An antibody Fv against a UspA domain protein

A lysine in a loop just past the end of a helix was the most distinctive residue of the site. It belonged to the target, a UspA domain protein from Nitrosotalea, and the starting antibody surrounded it with acidic and aromatic side chains. Every structure and outcome here was computed, and no affinity was measured.

Target sequence: MFKHIFVPYDGSNYSKHAFQVALEIATKFGSKITLVTCLFRPPEDESFYISEHIKNMDSLKNNAIIDLARLQEIAKVNKISADVHVMSCNSAVEALTTFANSNKVDLIVMGTRGNTGFKPLLLGSVSIGVSQHATCPILLVK

Starting Fv: VH: EVKLEESGGGLVQPGGSMKLSCAASGFVFSNQYMDWVRQSPEKGLEWVAEIRTETDNYATNYAESVKGRFTISRDDSRSVVYLQMNNLKPEDTGIYYCTGQSFNYWGQGTTLTVSS VL: DIVLTQSPASLAVSLGQRATISCRASESLNSYGLFGFNWFQQKAGQPPKFLIYAVSNLASGVPARFSGSGSGTDFSLIIHPVEEDDTAVYFCQQSEEDTWTFGGGTKLEIK

The two are predicted to dock like this:
Amino acid sequence: MFKHIFVPYDGSNYSKHAFQVALEIATKFGSKITLVTCLFRPPEDESFYISEHIKNMDSLKNNAIIDLARLQEIAKVNKISADVHVMSCNSAVEALTTFANSNKVDLIVMGTRGNTGFKPLLLGSVSIGVSQHATCPILLVK
Amino acid sequence: EVKLEESGGGLVQPGGSMKLSCAASGFVFSNQYMDWVRQSPEKGLEWVAEIRTETDNYATNYAESVKGRFTISRDDSRSVVYLQMNNLKPEDTGIYYCTGQSFNYWGQGTTLTVSS
Amino acid sequence: DIVLTQSPASLAVSLGQRATISCRASESLNSYGLFGFNWFQQKAGQPPKFLIYAVSNLASGVPARFSGSGSGTDFSLIIHPVEEDDTAVYFCQQSEEDTWTFGGGTKLEIK
């Protein structure tokens, strides 16, 4: 049970907390962890808020790689095997769900919200979508 | 339940060799980094070696005091970790523990004595 | 390598009182090293048992009378109130640069 934990990560405090929870679970169950960051590519005619966050895809990719490497080091000092991936995504829900199913993930641990920081909502759109389409247990961390 | 059982300790002369084994059960062995830690009255607890998983290309790390003399290895199909110890010295004397699952589980240890 | 120096080497504390065990690192631990700074308890005739991880987090089943704190070079384990079951040797441990080092141990006895 919980041999392979999947942690979607977007740099938000929610996803950082989700990673910490995943580490505690992995320590208790002897799990390995896979961390994934999706980088969105907005539709070509959608420029306002999404384009401001994705001015330079190379810069965003480099930042994601650096962040994931830091988390991987934290896992290693705790004797937990952690694999890391950065993906270009049209749909985070589809990419994360497909990745989890293809890699025999048996628990998803993710934040209730992402980088948008829309505090009145209890769940962000990605966490709702992954919850609806995942075929394994999911743990939402606030 | 998780079990770690060390074996292969004993009395050996300086300059000799010995191979320790650790049989593991009750967890997904292939997911776990595995370590050897030794303990003596003179030095207390001393980490010896680590072997990582297939995802990490079975990378190994050694304490400086044993580099070049000790080799850690694993057999995932049999759930066993080994420690090959060559050119043994009196200061290698101690209880050798196998440990896993992020140091949460330890075996009972096997005693190595290096003495004339 | 980072050297961990524990003090005192032994400590005798009355039942119900506070025990404080110090661990000093020879170099300041970086942010990743703090996640790998731990405390272990070893009772006579037993292997070590995980007590505190990442400076201040209690391992599963460890009672709330144990606490850890620290940063930089200075770390502490506090036991309050001390109970008879706490008679043991306590070790600090750090994980930095793919090496793992232990402190020399502190023996706690109940007066």
């Amino acid at each position: 049970m919980f041999k392979h934990i999947f942690v979607p990560y977007d740099g938000s405090n929610y996803s950082k907390h989700a990673f910490q929870v995943a580490l505690e679970i992995a320590t208790k169950f002897g799990s390995k962890i896979t961390l994934v960051t999706c980088l969105f590519r907005p539709p070509e005619d959608e420029s306002f808020y999404i384009s401001e966050h994705i001015k330079n895809m190379d810069s965003l990719k480099n930042n994601a790689i650096i962040d994931l490497a830091r988390l991987q080091e934290i896992a290693k000092v705790n004797k937990i095997s952690a694999d890391v991936h950065v993906m270009s995504c049209n749909s985070a829900v589809e990419a994360l769900t497909t990745f989890a199913n293809s890699n025999k993930v048996d628990l998803i641990v993710m934040g209730t919200r992402g980088n948008t920081g829309f505090k009145p909502l209890l769940l962000g759109s990605v966490s709702i979508g992954v919850s609806q389409h995942a075929t394994c247990p999911i743990l939402l961390v606030k | 339940e998780v079990k770690l059982e060390e074996s292969g300790g004993g009395l050996v002369q300086p300059g000799g060799s010995m191979k320790l084994s650790c049989a593991a059960s009750g967890f997904v062995f292939s997911n776990q980094y595995m370590d050897w830690v030794r303990q003596s009255p003179e030095k207390g607890l001393e980490w010896v070696a680590e072997i990582r998983t297939e995802t990490d290309n079975y990378a190994t790390n050694y304490a400086e005091s044993v580099k070049g003399r000790f080799t850690i290895s694993r057999d995932d199909s049999r759930s066993v970790v080994y420690l090959q110890m060559n050119n043994l010295k009196p200061e290698d004397t101690g209880i050798y523990y196998c440990t896993g699952q992020s140091f949460n589980y330890w075996g009972q240890g096997t005693t190595l004595t290096v003495s004339s | 390598d980072i050297v961990l120096t524990q003090s005192p080497a032994s400590l005798a504390v009355s039942l119900g009182q506070r025990a404080t065990i110090s661990c000093r690192a020879s170099e300041s631990l970086n942010s990743y090293g703090l996640f790998g700074f731990n405390w272990f308890q070893q009772k006579a005739g037993q292997p070590p048992k995980f007590l505190i991880y990442a400076v201040s987090n209690l391992a599963s089943g460890v009672p709330a009378r144990f606490s850890g704190s620290g940063s930089g070079t200075d770390f502490s384990l506090i036991i309050h109130p001390v109970e008879e079951d706490d008679t043991a040797v306590y070790f600090c441990q750090q994980s930095e640069e793919d090496t793992w080092t232990f402190g020399g141990g502190t023996k706690l006895e109940i007066k």

Binder residues carry H: for the heavy chain or L: for the light chain, and target residues have no prefix. Numbering runs sequentially along each chain. The lysine, K79, formed salt bridges with H:D35 and H:E50 and lay against H:Y33, H:F103 and L:W100. Each mutant was built on the current lead, initially the starting Fv, and compared with it.

The predicted outcome of H:Y33L, H:D35T, H:R52S and H:S102I for engagement of the target was a large loss. No reliable pose emerged. In the lead, H:Y33 covered K79, I80 and S81, H:D35 paired with K79, and H:S102 hydrogen-bonded to the N78 backbone. Removing a ring, a charge and a hydroxyl probably outweighed any relief from ending the repulsion between H:R52 and K76.

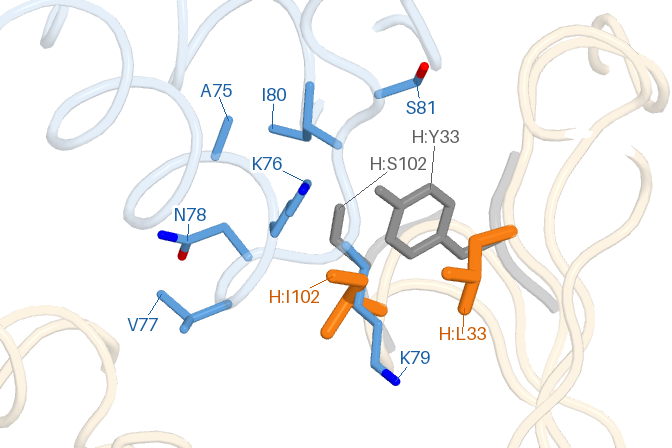
H:S102I and H:Y33L overlaid on the earlier pose near target residues A75 to S81, with old side chains gray, new ones orange and the target blue. The close-ups each come from a single predicted structure, whose polar contacts are dashed; the discussion ignores those that don't recur across predictions.

As a result of H:E50D, H:D56E, H:F103Y and L:F35L, much predicted affinity was lost. The model could not place this mutant with confidence. Both acids kept their charge but changed length, which may have misaligned H:E50's salt bridge to K79 and H:D56's hydrogen bond to S81. The rings touching K79 and I74 changed too, so no single cause stood out.

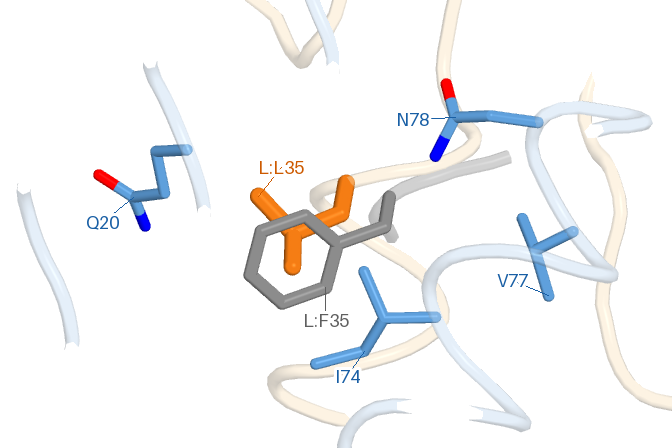
L:F35L beside Q20, I74, V77 and N78.

Carrying H:E50S and L:Y32E, the modelled complex appeared far less stable than the lead. Its geometry was uncertain. Serine could not replace the salt bridge from H:E50 to K79, while L:Y32, which had rested on R70 and E73, became an acid near another acid. Either could have contributed.

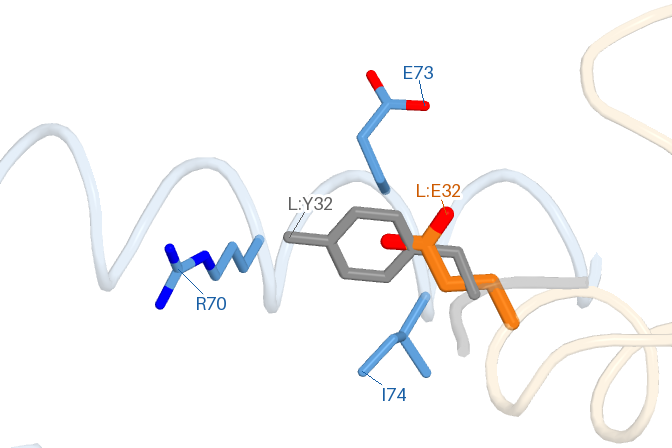
L:Y32E beside R70, E73 and I74.

The swaps L:Y32H and L:W100A gave a mutant predicted to bind about as tightly as the lead. Histidine leaned on I74 instead of R70 and E73, alanine gave up tryptophan's contact with K79, and L:E97 came against the like-charged E73. The large tryptophan thus seemed dispensable in this combination, but the swaps were not kept.

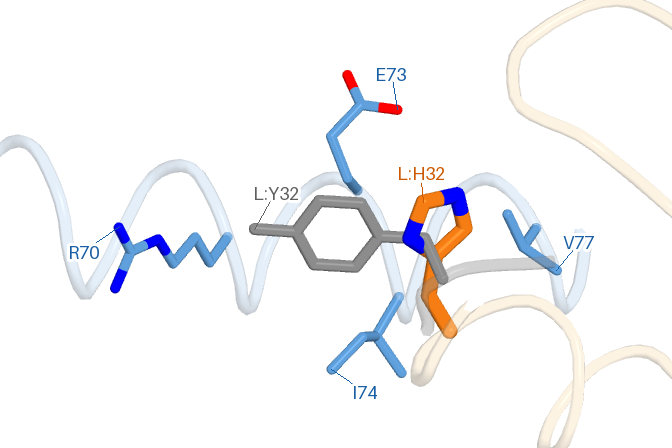
L:Y32H with R70, E73, I74 and V77.

For H:Q101E and L:G36L, the computed outcome was a loss. No convincing pose was found. H:Q101, in CDR-H3, had hydrogen-bonded to the backbone of T27 and K28 at the end of a helix. Such sites expose carbonyl oxygens, which a glutamine amide can donate to and a charged glutamate cannot. Leucine also added bulk where glycine had just grazed V77.

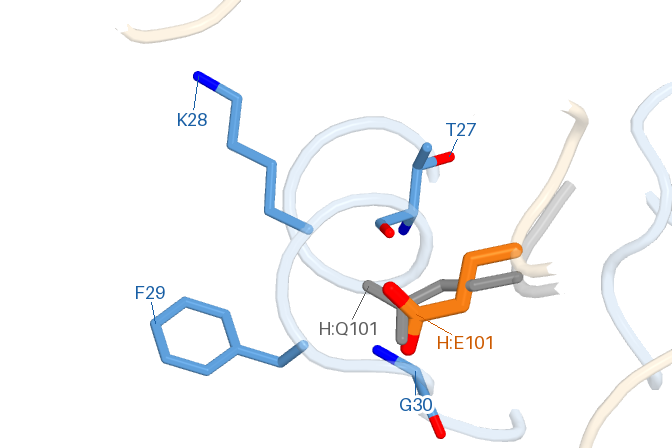
H:Q101E beside T27, K28, F29 and G30.

With H:Q101N, L:Y32H, L:G36T and L:W100A, predicted affinity fell. The shorter asparagine still bonded to the T27 backbone but missed K28 and G30. L:T36 packed against V77 and H:D56 traded its S81 bond for a salt bridge to K76, while L:F35 left I74. Since L:Y32H and L:W100A had been neutral together, suspicion fell on the other two swaps.

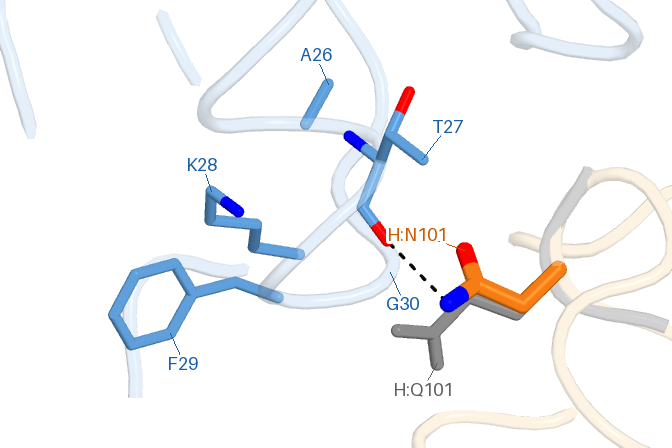
H:Q101N beside the stretch from A26 to G30.

Bearing H:T53S, H:Q101N, L:Y32H and L:W100A, the complex appeared less stable than the lead in the model. It had no dependable pose. Serine retained the hydroxyl that H:T53 had offered S81, though without the methyl that may have oriented it. This second setback with H:Q101N suggested that glutamine's reach mattered, without isolating it.

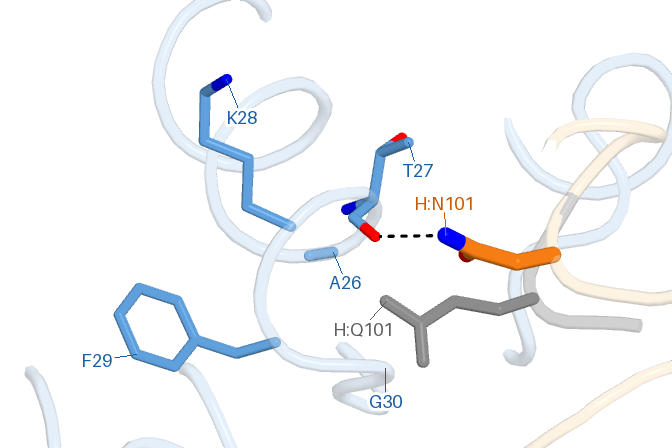
H:Q101N in this mutant, with A26, T27, K28, F29 and G30.

Evaluation of L:F35Y and L:N57K predicted a far tighter binder than the lead. In CDR-L1, phenylalanine had rested on I74; tyrosine instead lay against T27 and N78, with a backbone hydrogen bond to N78. L:K57 brushed E24, where asparagine had made no lasting contact. H:Y33 and H:D56 engaged K76 and H:S102 met K79, while L:Y32 left R70 and E73. A more polar ring and a positive charge near an acid plausibly suited this surface. The mutant became the current lead.

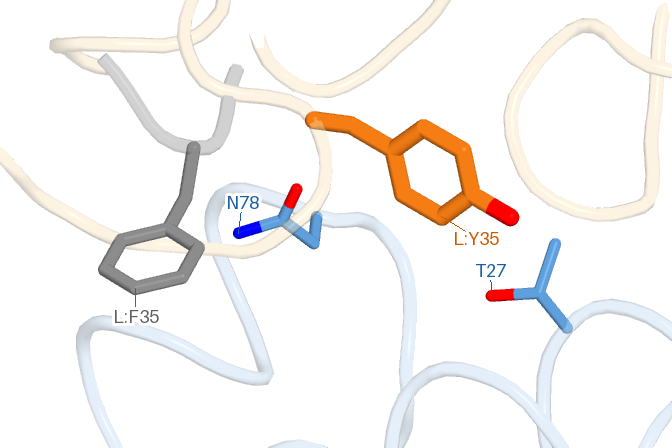
L:F35Y near T27 and N78, with the earlier binder overlaid on the mutant's pose.

The expected outcome of H:Q32T and H:S102I was a large loss of engagement. The binding mode was unresolved. H:Q32 had bonded to the G30 backbone, and H:S102 had bonded to the N78 backbone while touching K79. Isoleucine, present in an earlier setback too, offered no hydroxyl and may have crowded that close approach.

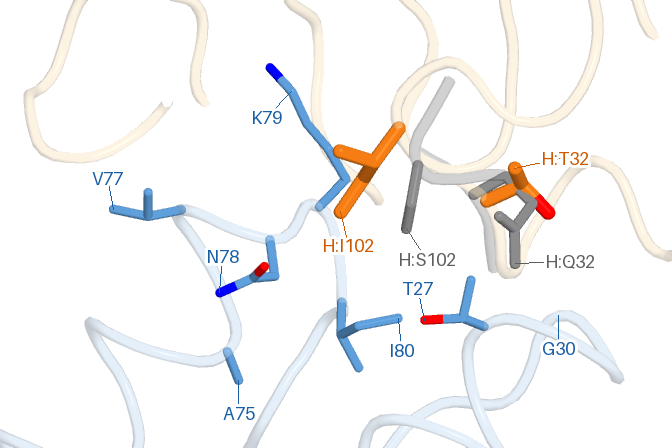
H:S102I and H:Q32T overlaid on the earlier pose near T27, G30, N78 and K79.

Following H:S102T and L:Y53R, computed affinity declined. Threonine preserved the N78 backbone bond but rested on T27 instead of K79. Arginine, at a framework position, gave up tyrosine's hydrogen bond and packing with E24 and only skimmed T27. H:N104 gained a bond to the T27 backbone, but L:Y35 lost its T27 contact and N78 bond. The added methyl may have competed with L:Y35 for room.

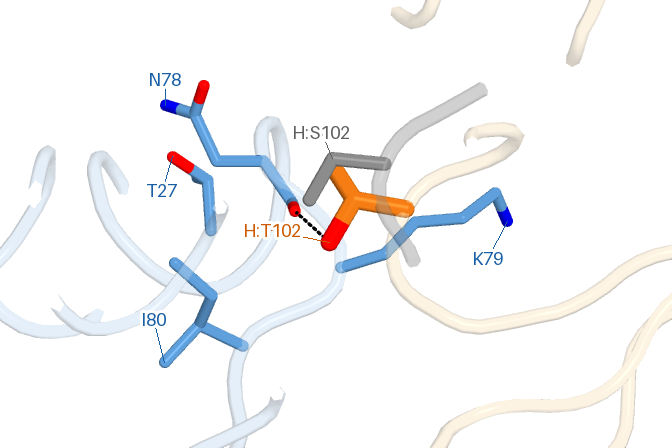
H:S102T with T27, N78, K79 and I80.

Carrying H:V28T and H:Q32S, the predicted complex appeared more stable than the lead. Both CDR-H1 positions touched the target less: threonine only grazed K3 and G30, where valine had packed on K3, and serine abandoned glutamine's hold on G30. H:E50 gained packing against K79 and H:S102 against T27, although L:Y35 lost its N78 bond. The contacts did not clearly explain the gain. This mutant became the current lead.

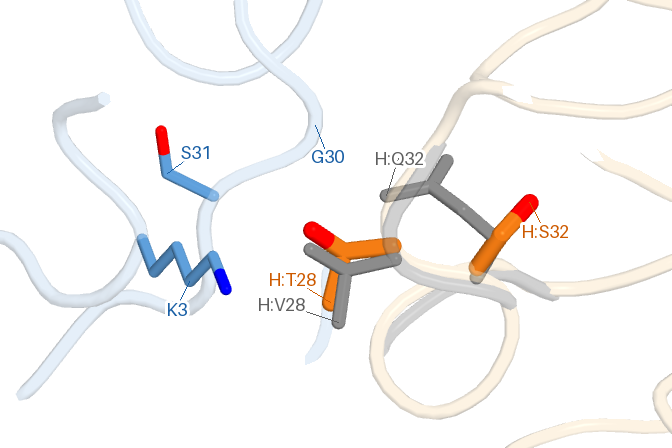
H:V28T and H:Q32S near K3, G30 and S31.

The pair H:Y33Q and L:S95Y yielded a much looser binder than the lead, by prediction. No trustworthy pose remained. H:Y33 had spread across K76, K79, I80 and S81, a surface that flexible glutamine would probably cover poorly. At L:95, a large ring replaced a serine already within touching distance of V77 and N78, risking a clash.

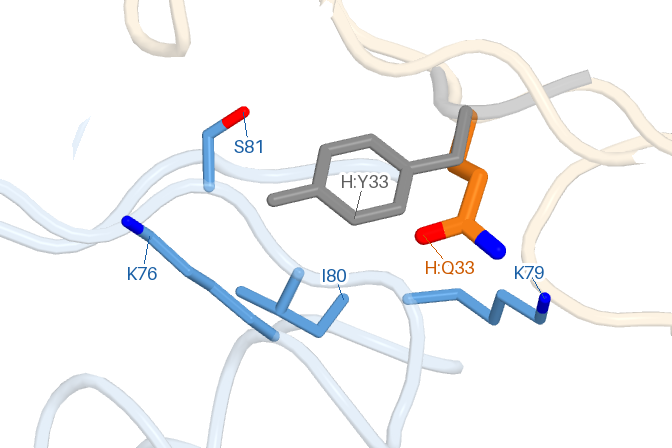
H:Y33Q overlaid on the earlier pose beside K76, K79, I80 and S81.

For H:D56N and H:F103M, the modelled outcome was a large loss. The mutant could not be docked reliably. Asparagine might still bond to S81 but lacked the charge for H:D56's salt bridge with K76. Methionine removed the aromatic face beside K79, a kind of surface that suits both the carbon chain and the charge of lysine.

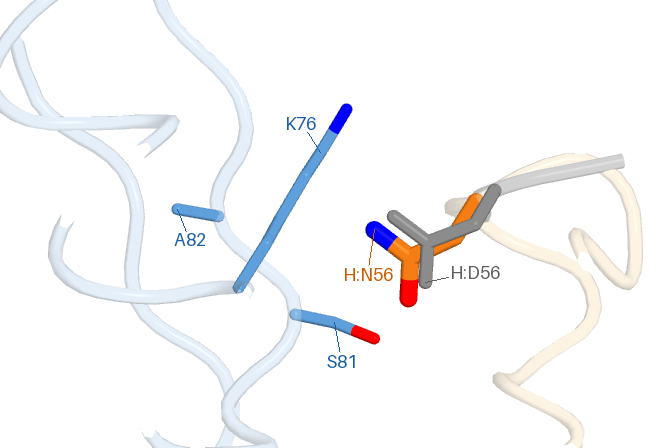
H:D56N overlaid on the earlier pose near K76, S81 and A82.

As a result of H:T28L, H:T55Y, H:S102D and L:Y35F, expected affinity dropped steeply. The pose became uncertain. Two lightly touching threonines grew bulkier, one near K3 and G30 and the other near S81 and D83. Aspartate put a charge where H:S102 had bonded to the N78 backbone, and L:Y35, then against L23 and N78, lost its hydroxyl. These effects could not be separated.

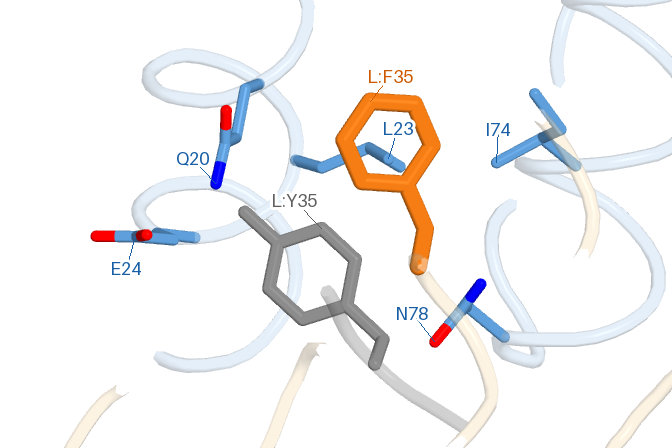
L:Y35F among Q20, L23, E24, I74 and N78.

With H:T28D and H:E50Y, the computed complex appeared much less stable than the lead. No well-defined pose was obtained. H:T28 had hardly touched the target, whereas H:E50 had both packed and paired with K79, making the bulky, uncharged tyrosine the likelier cause. Aspartate and serine at H:50 had also accompanied large losses.

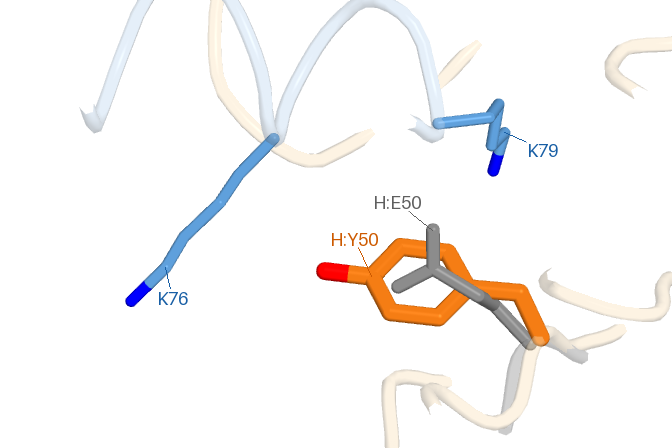
H:E50Y overlaid on the earlier pose beside K76 and K79.

The combination of H:F103Y, L:Y53R, L:S95G and L:E96D was predicted to bind more tightly than the lead. H:Y103 kept an aromatic ring on K79. L:R53 rested on T27 in place of tyrosine's bonds to E24 and K28, and the smaller L:G95 and L:D96 still grazed V77. H:N31 gained contact with K32 and L:Y35 with I74, while the bridge from H:D56 to K76 and some packing on K79 disappeared. No swap could be credited alone, but H:F103Y and L:Y53R, both seen in earlier losses, were evidently acceptable here. All four were kept.

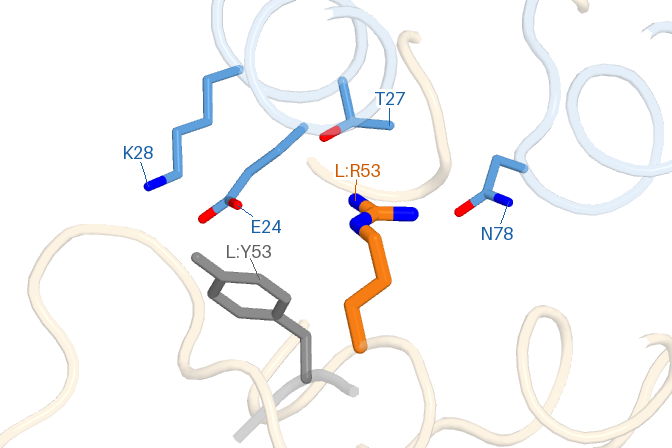
L:Y53R with E24, T27, K28 and N78.

That mutant was the best design overall, with a confidently modelled interface and far stronger predicted binding than the start. It carried H:V28T, H:Q32S, H:F103Y, L:F35Y, L:Y53R, L:N57K, L:S95G and L:E96D.

Final Fv: VH: EVKLEESGGGLVQPGGSMKLSCAASGFTFSNSYMDWVRQSPEKGLEWVAEIRTETDNYATNYAESVKGRFTISRDDSRSVVYLQMNNLKPEDTGIYYCTGQSYNYWGQGTTLTVSS VL: DIVLTQSPASLAVSLGQRATISCRASESLNSYGLYGFNWFQQKAGQPPKFLIRAVSKLASGVPARFSGSGSGTDFSLIIHPVEEDDTAVYFCQQGDEDTWTFGGGTKLEIK

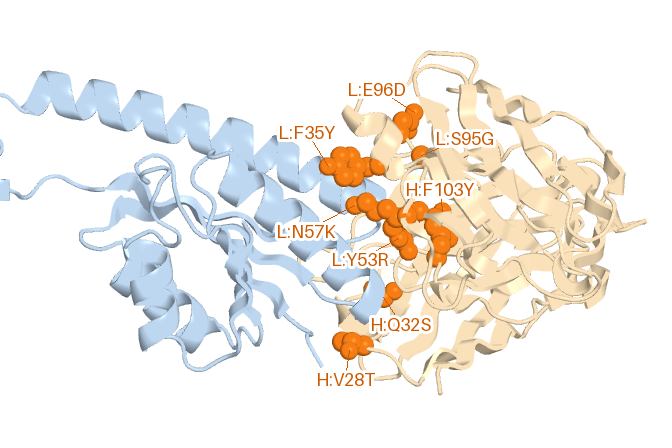
The whole final complex, with the target pale blue, the binder pale orange and side chains that differ from the start as orange spheres.

Since swaps always came in groups, the preferences at single positions remained inferences. Above all, the predictions favored enclosing K79 with two acids, H:D35 and H:E50, and with aromatic rings, tyrosine at H:33 and tyrosine or phenylalanine at H:103. They favored hydrogen-bond donors for the exposed backbone at the helix ends: glutamine at H:101 for K28 and a small serine at H:102 for N78. S81 was served by the short polar H:T53 and H:D56, and tyrosine at L:35, introduced with L:K57, finished bonded to Q20 and resting on I74.

The periphery appeared more forgiving, accepting small polar residues at H:28 and H:32 and, in one pairing, alanine at L:100. The predictions argued against removing or resizing the acids around K79, replacing the rings at H:33 and H:103 with nonaromatic side chains, shortening or charging H:Q101, and adding bulk at H:102, L:36 or L:95, close to V77 and N78.